The starting design is a 93-residue minibinder against a YmaF family protein from Bacillota.

Target sequence: MELSIEEIKNYFDFNNKKDDGQTHNHEFLGSTKLAAEDKKRKEGKEEQHNHRFAGVTSQVIPDGDSHVHAILVSTDFYEDHHHEIGVITGPAIDVGDNKHVHFVEGKTTVDDDHYHEFIFATLIEDPISDFEHY

Starting design: SRFREMLERLREFLEENGVDLDDPKNKDLRMAYRFFSKMAEMAEEEEEEEEYSEELEIYYMQMRQILRVFERHFKKQGNYEAAEAFRRLFFGG

Structure prediction before any mutation:
Amino acid sequence: MELSIEEIKNYFDFNNKKDDGQTHNHEFLGSTKLAAEDKKRKEGKEEQHNHRFAGVTSQVIPDGDSHVHAILVSTDFYEDHHHEIGVITGPAIDVGDNKHVHFVEGKTTVDDDHYHEFIFATLIEDPISDFEHY
Amino acid sequence: SRFREMLERLREFLEENGVDLDDPKNKDLRMAYRFFSKMAEMAEEEEEEEEYSEELEIYYMQMRQILRVFERHFKKQGNYEAAEAFRRLFFGG
Repeated sequence: MELSIEEIKNYFDFNNKKDDGQTHNHEFLGSTKLAAEDKKRKEGKEEQHNHRFAGVTSQVIPDGDSHVHAILVSTDFYEDHHHEIGVITGPAIDVGDNKHVHFVEGKTTVDDDHYHEFIFATLIEDPISDFEHY
Repeated sequence: SRFREMLERLREFLEENGVDLDDPKNKDLRMAYRFFSKMAEMAEEEEEEEEYSEELEIYYMQMRQILRVFERHFKKQGNYEAAEAFRRLFFGG
């Protein structure tokens, strides 16, 4: 399901207004797929590029027997433009040691007459802090 | 490319160990493989540009993280021989 940036933003705001408190989140980083402005592609000039991004997901959003997270992040600027990424992750995928990741895919916003596709996995949830409480 | 080679090695390893990605019980593995394959394609395209070594390291890191899904699969089956072989092949021992 593709959600607008405003809808993703509401997920972040909604979670901040609950009494439940924070559960966990995931760091992520990646790069978008190559793309270029439609005009430059049609003229046969292949100035394809991608954008880098990094951030932290929202806290848990329950989803059936699993959960997901919201992601809202701006990419870096390249050639005088950038894109926004607003997406809901896939469900938790177990990677052992009682840890999990989430797979993420989608499209950036349109800027400079193009968008980029992206696909990445989050890092595992907060891997160090639980040991510090012991 | 090293990324296409990684994908081919993964495909061969899964086939040799009887992993059927179309089996409904392997939904997580099928998704992991799909993501791994897409990232290998993206990394190969970036490698052809040769201008973004940091980008290639990010793709490499992501692909190695996805590989953990497959190693865990063999461990959960109790197939520690396959899990160890997988680790040697992809993680260097």

All structures here are model-generated, and every effect on binding is predicted from them rather than measured.

The binder lays its second and third helices across a target surface made largely of strands. On helix 2, M31, A32 and F35 gather around target F103, while M39 and M42 reach target F120 and I119. Helix 3 runs from salt bridges with target R52 at one end to another with target D94 at the other, and its central Q62 hydrogen-bonds to the target backbone.

## Candidate 1: A32M and F35M

In helix 2, A32 touches target F103, and F35 lies against target F103, V104, E105 and I119. Compared with the starting design, the variant is predicted to bind worse. It has no reliable pose, so its contacts are unknown. Crowding at position 32 or loss of the aromatic ring at 35 could be responsible, and neither substitution is kept.

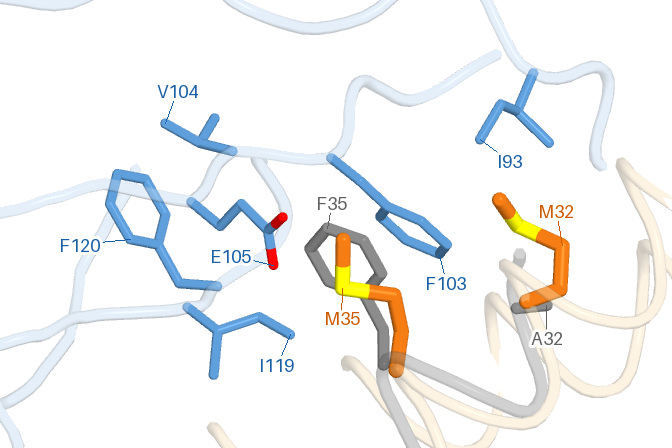
A32M and F35M near target F103, E105 and I119, with old side chains in gray, new ones in orange and target residues in blue. Here and below, any dashes link polar atoms that lie close in one sampled model; only those that persist from model to model count as bonds in the text.

## Candidate 2: R34P

R34, in helix 2, forms a salt bridge with target E105. The R34P variant is expected to bind more weakly than the starting design, which stays. Its placement is uncertain, but proline removes the charge and probably disrupts the helix beside F35.

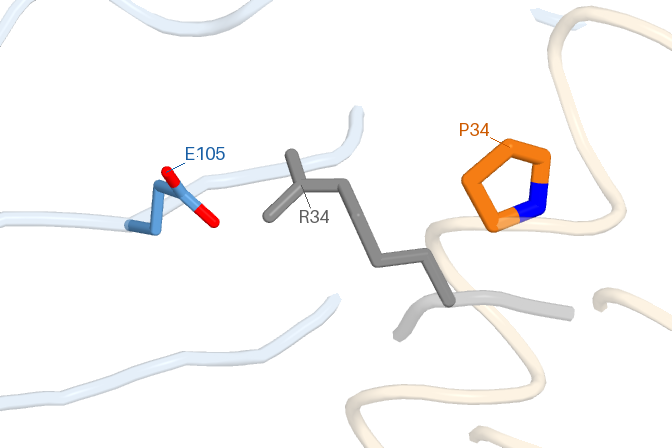
R34P beside target E105.

## Candidate 3: Q62L

Q62, in helix 3, hydrogen-bonds to the backbone of target L29 and A121. The predicted effect of Q62L is to weaken binding greatly, and it is dropped. No dependable pose emerges. Leucine's side chain cannot hydrogen-bond, so it likely leaves those backbone groups without a partner.

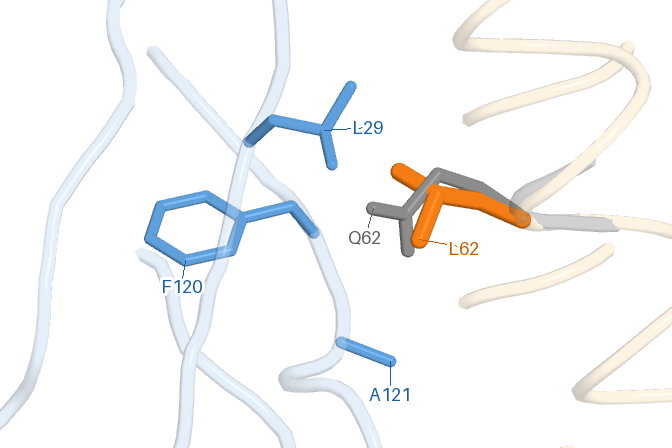
Q62L laid onto the earlier design's pose, with target L29, F120 and A121.

## Candidate 4: E55S

E55, early in helix 3, rests against target R52 and forms a salt bridge with it. Set against the starting design, E55S is predicted to bind far better and becomes the best design so far.

The serine hydrogen-bonds to target S31 and N50. Further along the helix, Q62 now presses against target A121, and Q65 bonds to the backbone of target T122. A short polar side chain may let the helix settle closer, outweighing the lost salt bridge.

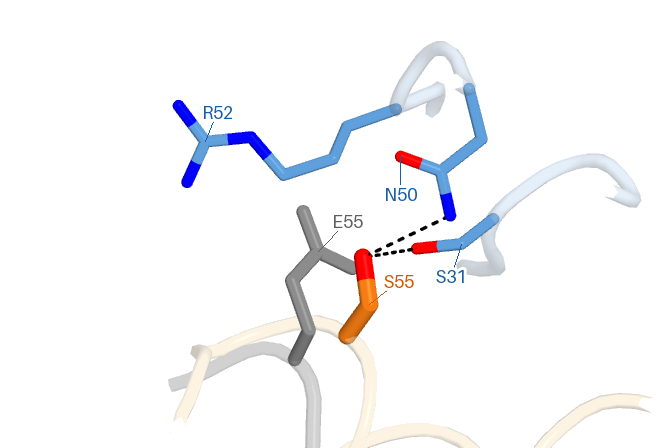
E55S with target S31, N50 and R52.

## Candidate 5: Q62T

With S55 in place, binder Q62 bonds to the backbone of target L29 and A121 and touches target F120 and A121. Q62T is expected to bind far more weakly than the best design so far and is not kept. Its pose is unresolved. Threonine is polar, but probably too short to span the two backbone sites.

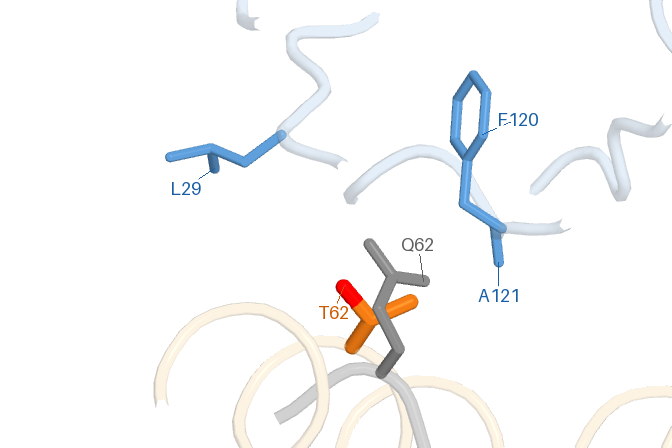
Q62T with target L29, F120 and A121.

## Candidate 6: Q62Y and K75Y

This pair replaces the backbone-bonding Q62 and K75, a helix 3 residue with no consistent target contact. The computed effect is much weaker binding, and both are discarded. The variant cannot be placed with confidence. The other Q62 results make the bulky tyrosine there the likelier cause, though K75Y is not tested alone.

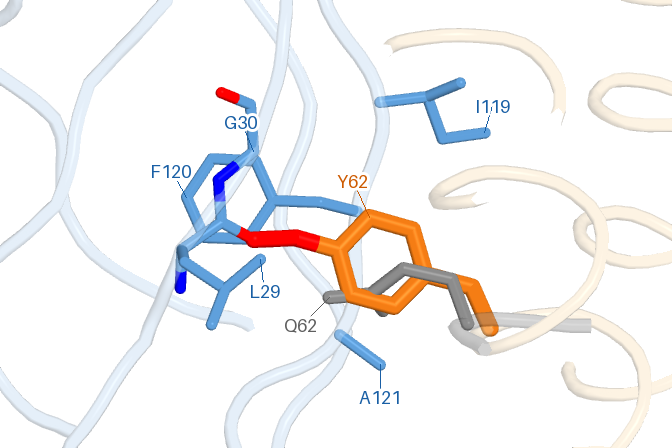
Q62Y among target L29, G30, I119, F120 and A121.

## Candidate 7: E45N and R68L

E45 in helix 2 touches target L34, and R68 in helix 3 touches target V95. Weighed against the best design so far, the variant's predicted binding is worse, so it is set aside. L68 still meets target V95, whereas N45 has no lasting contact. That points tentatively to position 45, although the two effects are not separated.

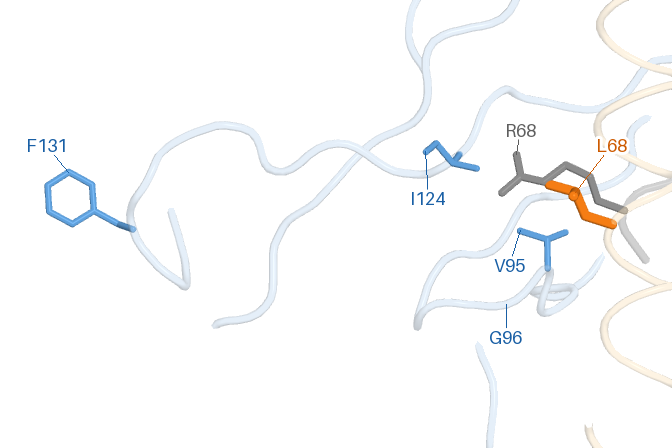
R68L with target V95, G96, I124 and F131.

## Candidate 8: R72N

R72, late in helix 3, lies along target D94, V95 and G96 and forms a salt bridge with D94. The R72N variant is expected to bind more strongly, and it joins E55S in the best design so far.

N72 hydrogen-bonds to target D94 and the G96 backbone while staying against V95 and G96. Binder K76 takes over the salt bridge. The gain plausibly comes from adding short polar contacts while the target's acid keeps a charged partner.

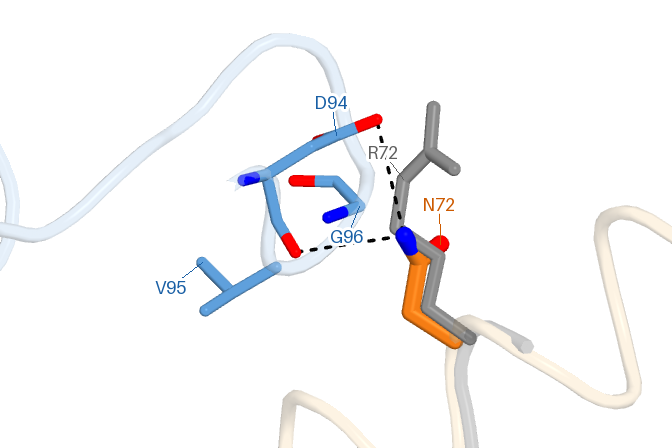
R72N with target D94, V95 and G96.

## Candidate 9: E46L

E46, in helix 2, hydrogen-bonds to target N50. E46L leaves predicted binding about where it is and is not adopted here.

The leucine rests on target L34. Binder Y52 gains contact with target L34 and N50, and binder Y59 bonds to the backbone of target S31. These gains may just offset the lost hydrogen bond and the loss of binder Q62's packing against target A121.

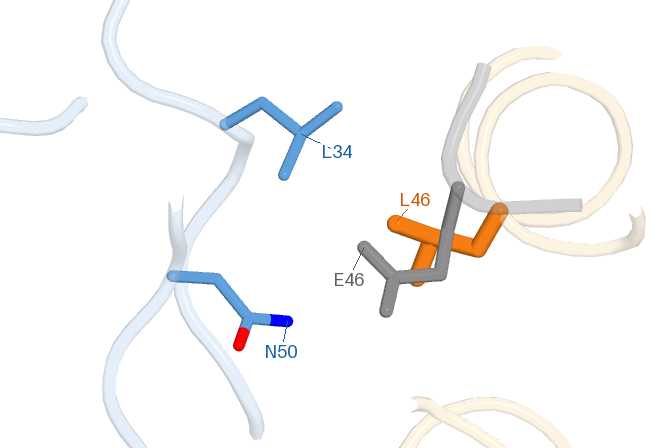
E46L with target L34 and N50.

## Candidate 10: E45P

In the best design so far, binder E45 only grazes target K33 and L34. Against that design, E45P is computed to bind worse and is dropped.

Proline holds no steady contact, and binder E46 loses its bond to target N50. Since E46L gives up that bond at no net cost, distortion of helix 2 may matter more than the bond itself.

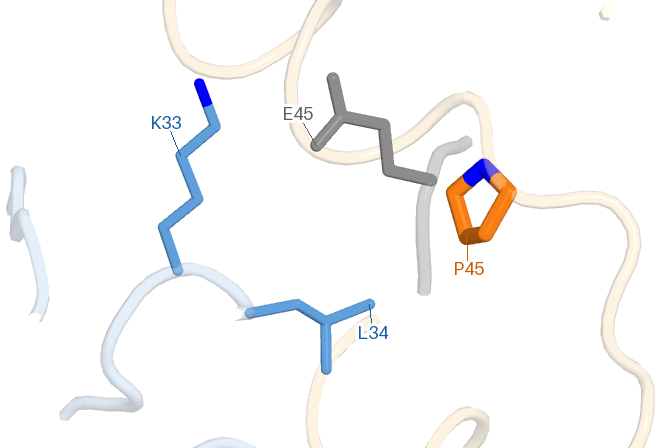
E45P near target K33 and L34.

## Candidate 11: R68D

Binder R68 leans on target V95. R68D is expected to bind on par with the best design so far, which is retained. Aspartate still touches V95, while binder Q65 loses contact with target V101. Tolerance of a reversed charge suggests that the positive charge at 68 contributes little.

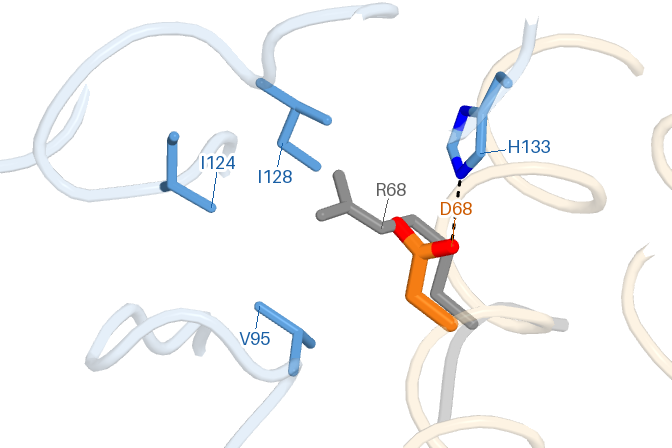
R68D with target V95, I124, I128 and H133.

## Candidate 12: E46Y

Tyrosine replaces binder E46, the hydrogen-bond partner of target N50. Modelled binding stays essentially as it is, and the substitution is not carried forward.

Y46 bonds to target N50 and the T32 backbone and lies against L34 and N50. Binder Y52 gains contacts with target L34, Q48 and N50, while binder M39 loses target I119. The contacts do not explain why this richer network brings no gain.

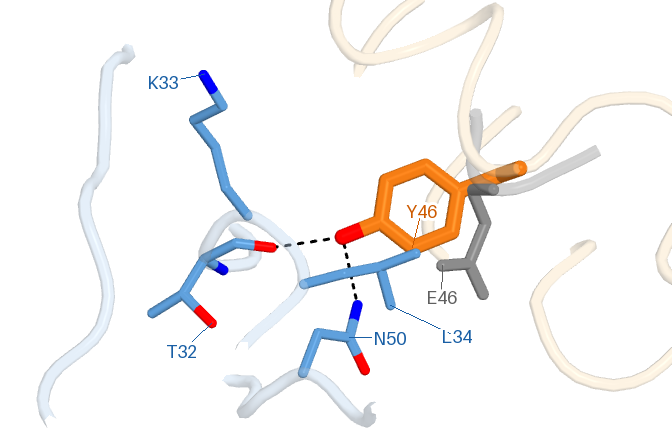
E46Y with target T32, K33, L34 and N50.

## Candidate 13: K76Y

K76, in helix 3, now supplies the salt bridge to target D94. Compared with the best design so far, K76Y is predicted to bind worse, so lysine stays. The tyrosine finds no stable partner, suggesting that the charge pair is useful at this edge of the interface.

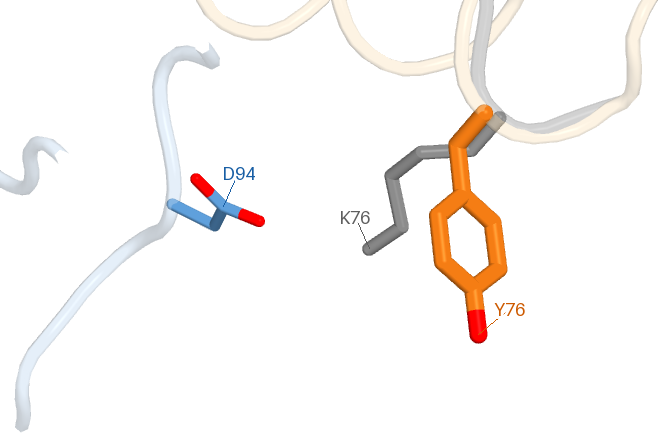
K76Y near target D94.

## Candidate 14: I58P

I58, in helix 3, covers target L29 and G30. The I58P variant is expected to show weaker binding than the best design so far and is rejected.

Proline reaches only L29. Binder S55 loses its bond to target S31, and binder Y59 loses its packing against S31 and its bond to the target T32 backbone. A distorted helix would account for these losses among the neighbours.

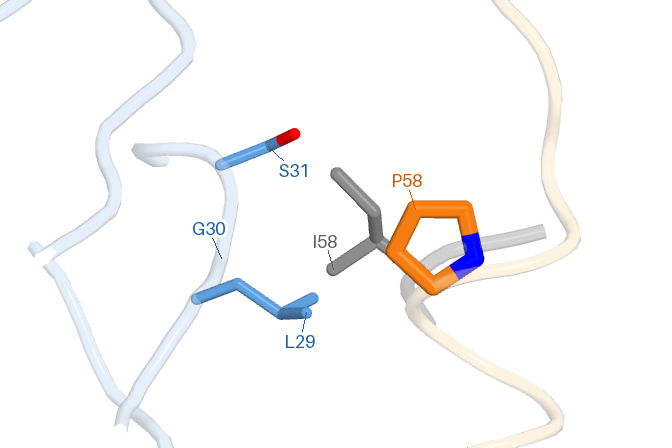
I58P with target L29, G30 and S31.

## Candidate 15: S55L and I66L

On helix 3, S55 hydrogen-bonds to target S31 and N50, and I66 touches target F103. Together the substitutions sharply weaken predicted binding, and neither is kept.

L66 still meets F103, but L55 touches S31 without either hydrogen bond. The bond from binder E46 to target N50 also goes, as do contacts from binder Y59 to target S31 and T32. The losses cluster around position 55, making S55L the more likely, though unproven, cause.

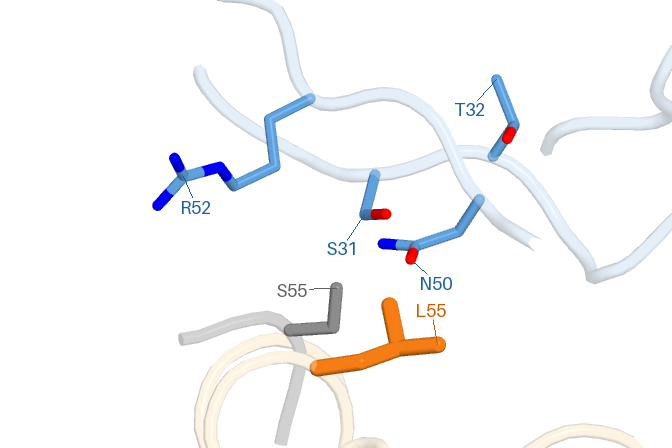
S55L with target S31, T32, N50 and R52.

## Candidate 16: E46L and Q65L

Binder E46 bonds to target N50, and Q65, in the middle of helix 3, sits against target V101. Assessed against the best design so far, the variant is predicted to bind better, and both substitutions are kept.

L65 contacts target V101 and L123, and L46 meets target L34. Binder Y52 gains packing against target L34 and N50 and a bond to the Q48 backbone, while binder M39 and Q62 lose packing against target I119 and A121, respectively. Because E46L alone is neutral, the gain probably comes from Q65L matching a hydrophobic patch, perhaps with help from L46.

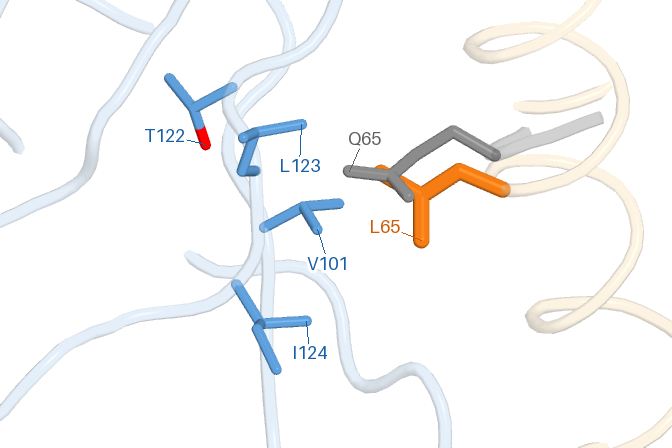
Q65L with target V101, T122, L123 and I124.

## The final design

The best design overall is candidate 16, carrying E46L, E55S, Q65L and R72N: SRFREMLERLREFLEENGVDLDDPKNKDLRMAYRFFSKMAEMAEELEEEEEYSESLEIYYMQMRLILRVFENHFKKQGNYEAAEAFRRLFFGG

It is predicted to bind far better than the starting design, and its interface is modelled with confidence. In this model binder N72 still touches target V95 and G96, although its earlier hydrogen bonds no longer appear.

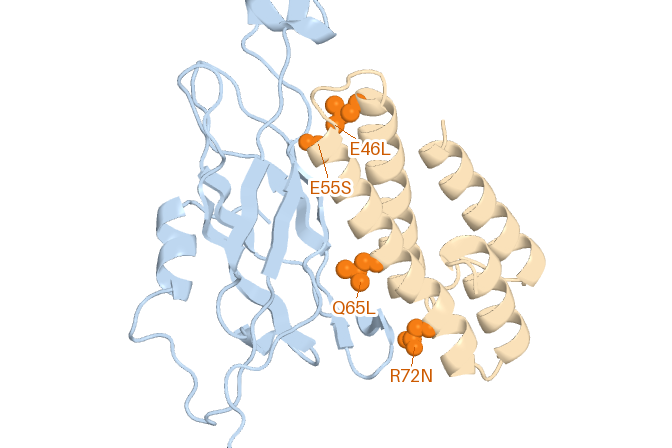
The final complex, with the target in pale blue, the binder in pale orange and the side chains that differ from the start as orange spheres.

## What this target wants from a binder

The predictions favor a hydrophobic face with well-placed polar anchors. Binder M31, A32, F35 and I66 surround target F103, M39 and M42 cover target F120 and I119, and I58, M61 and L65 cover target L29, V101 and L123. Most of these roles rest on modelled contacts alone, but the comparisons support leucine over glutamine at 65.

The clearest preferences are for glutamine at binder position 62, bridging the backbone of target L29 and A121, and a small polar serine at 55, beside target S31 and N50. Near target D94, the favored pairing is asparagine at 72 with lysine at 76. Binder position 46 accepts glutamate, leucine or tyrosine, and 68 accepts either charge.

The predictions argue against replacing binder Q62, placing a long side chain at 55, trading the charge at 76 for an aromatic ring, or putting proline into either contact helix.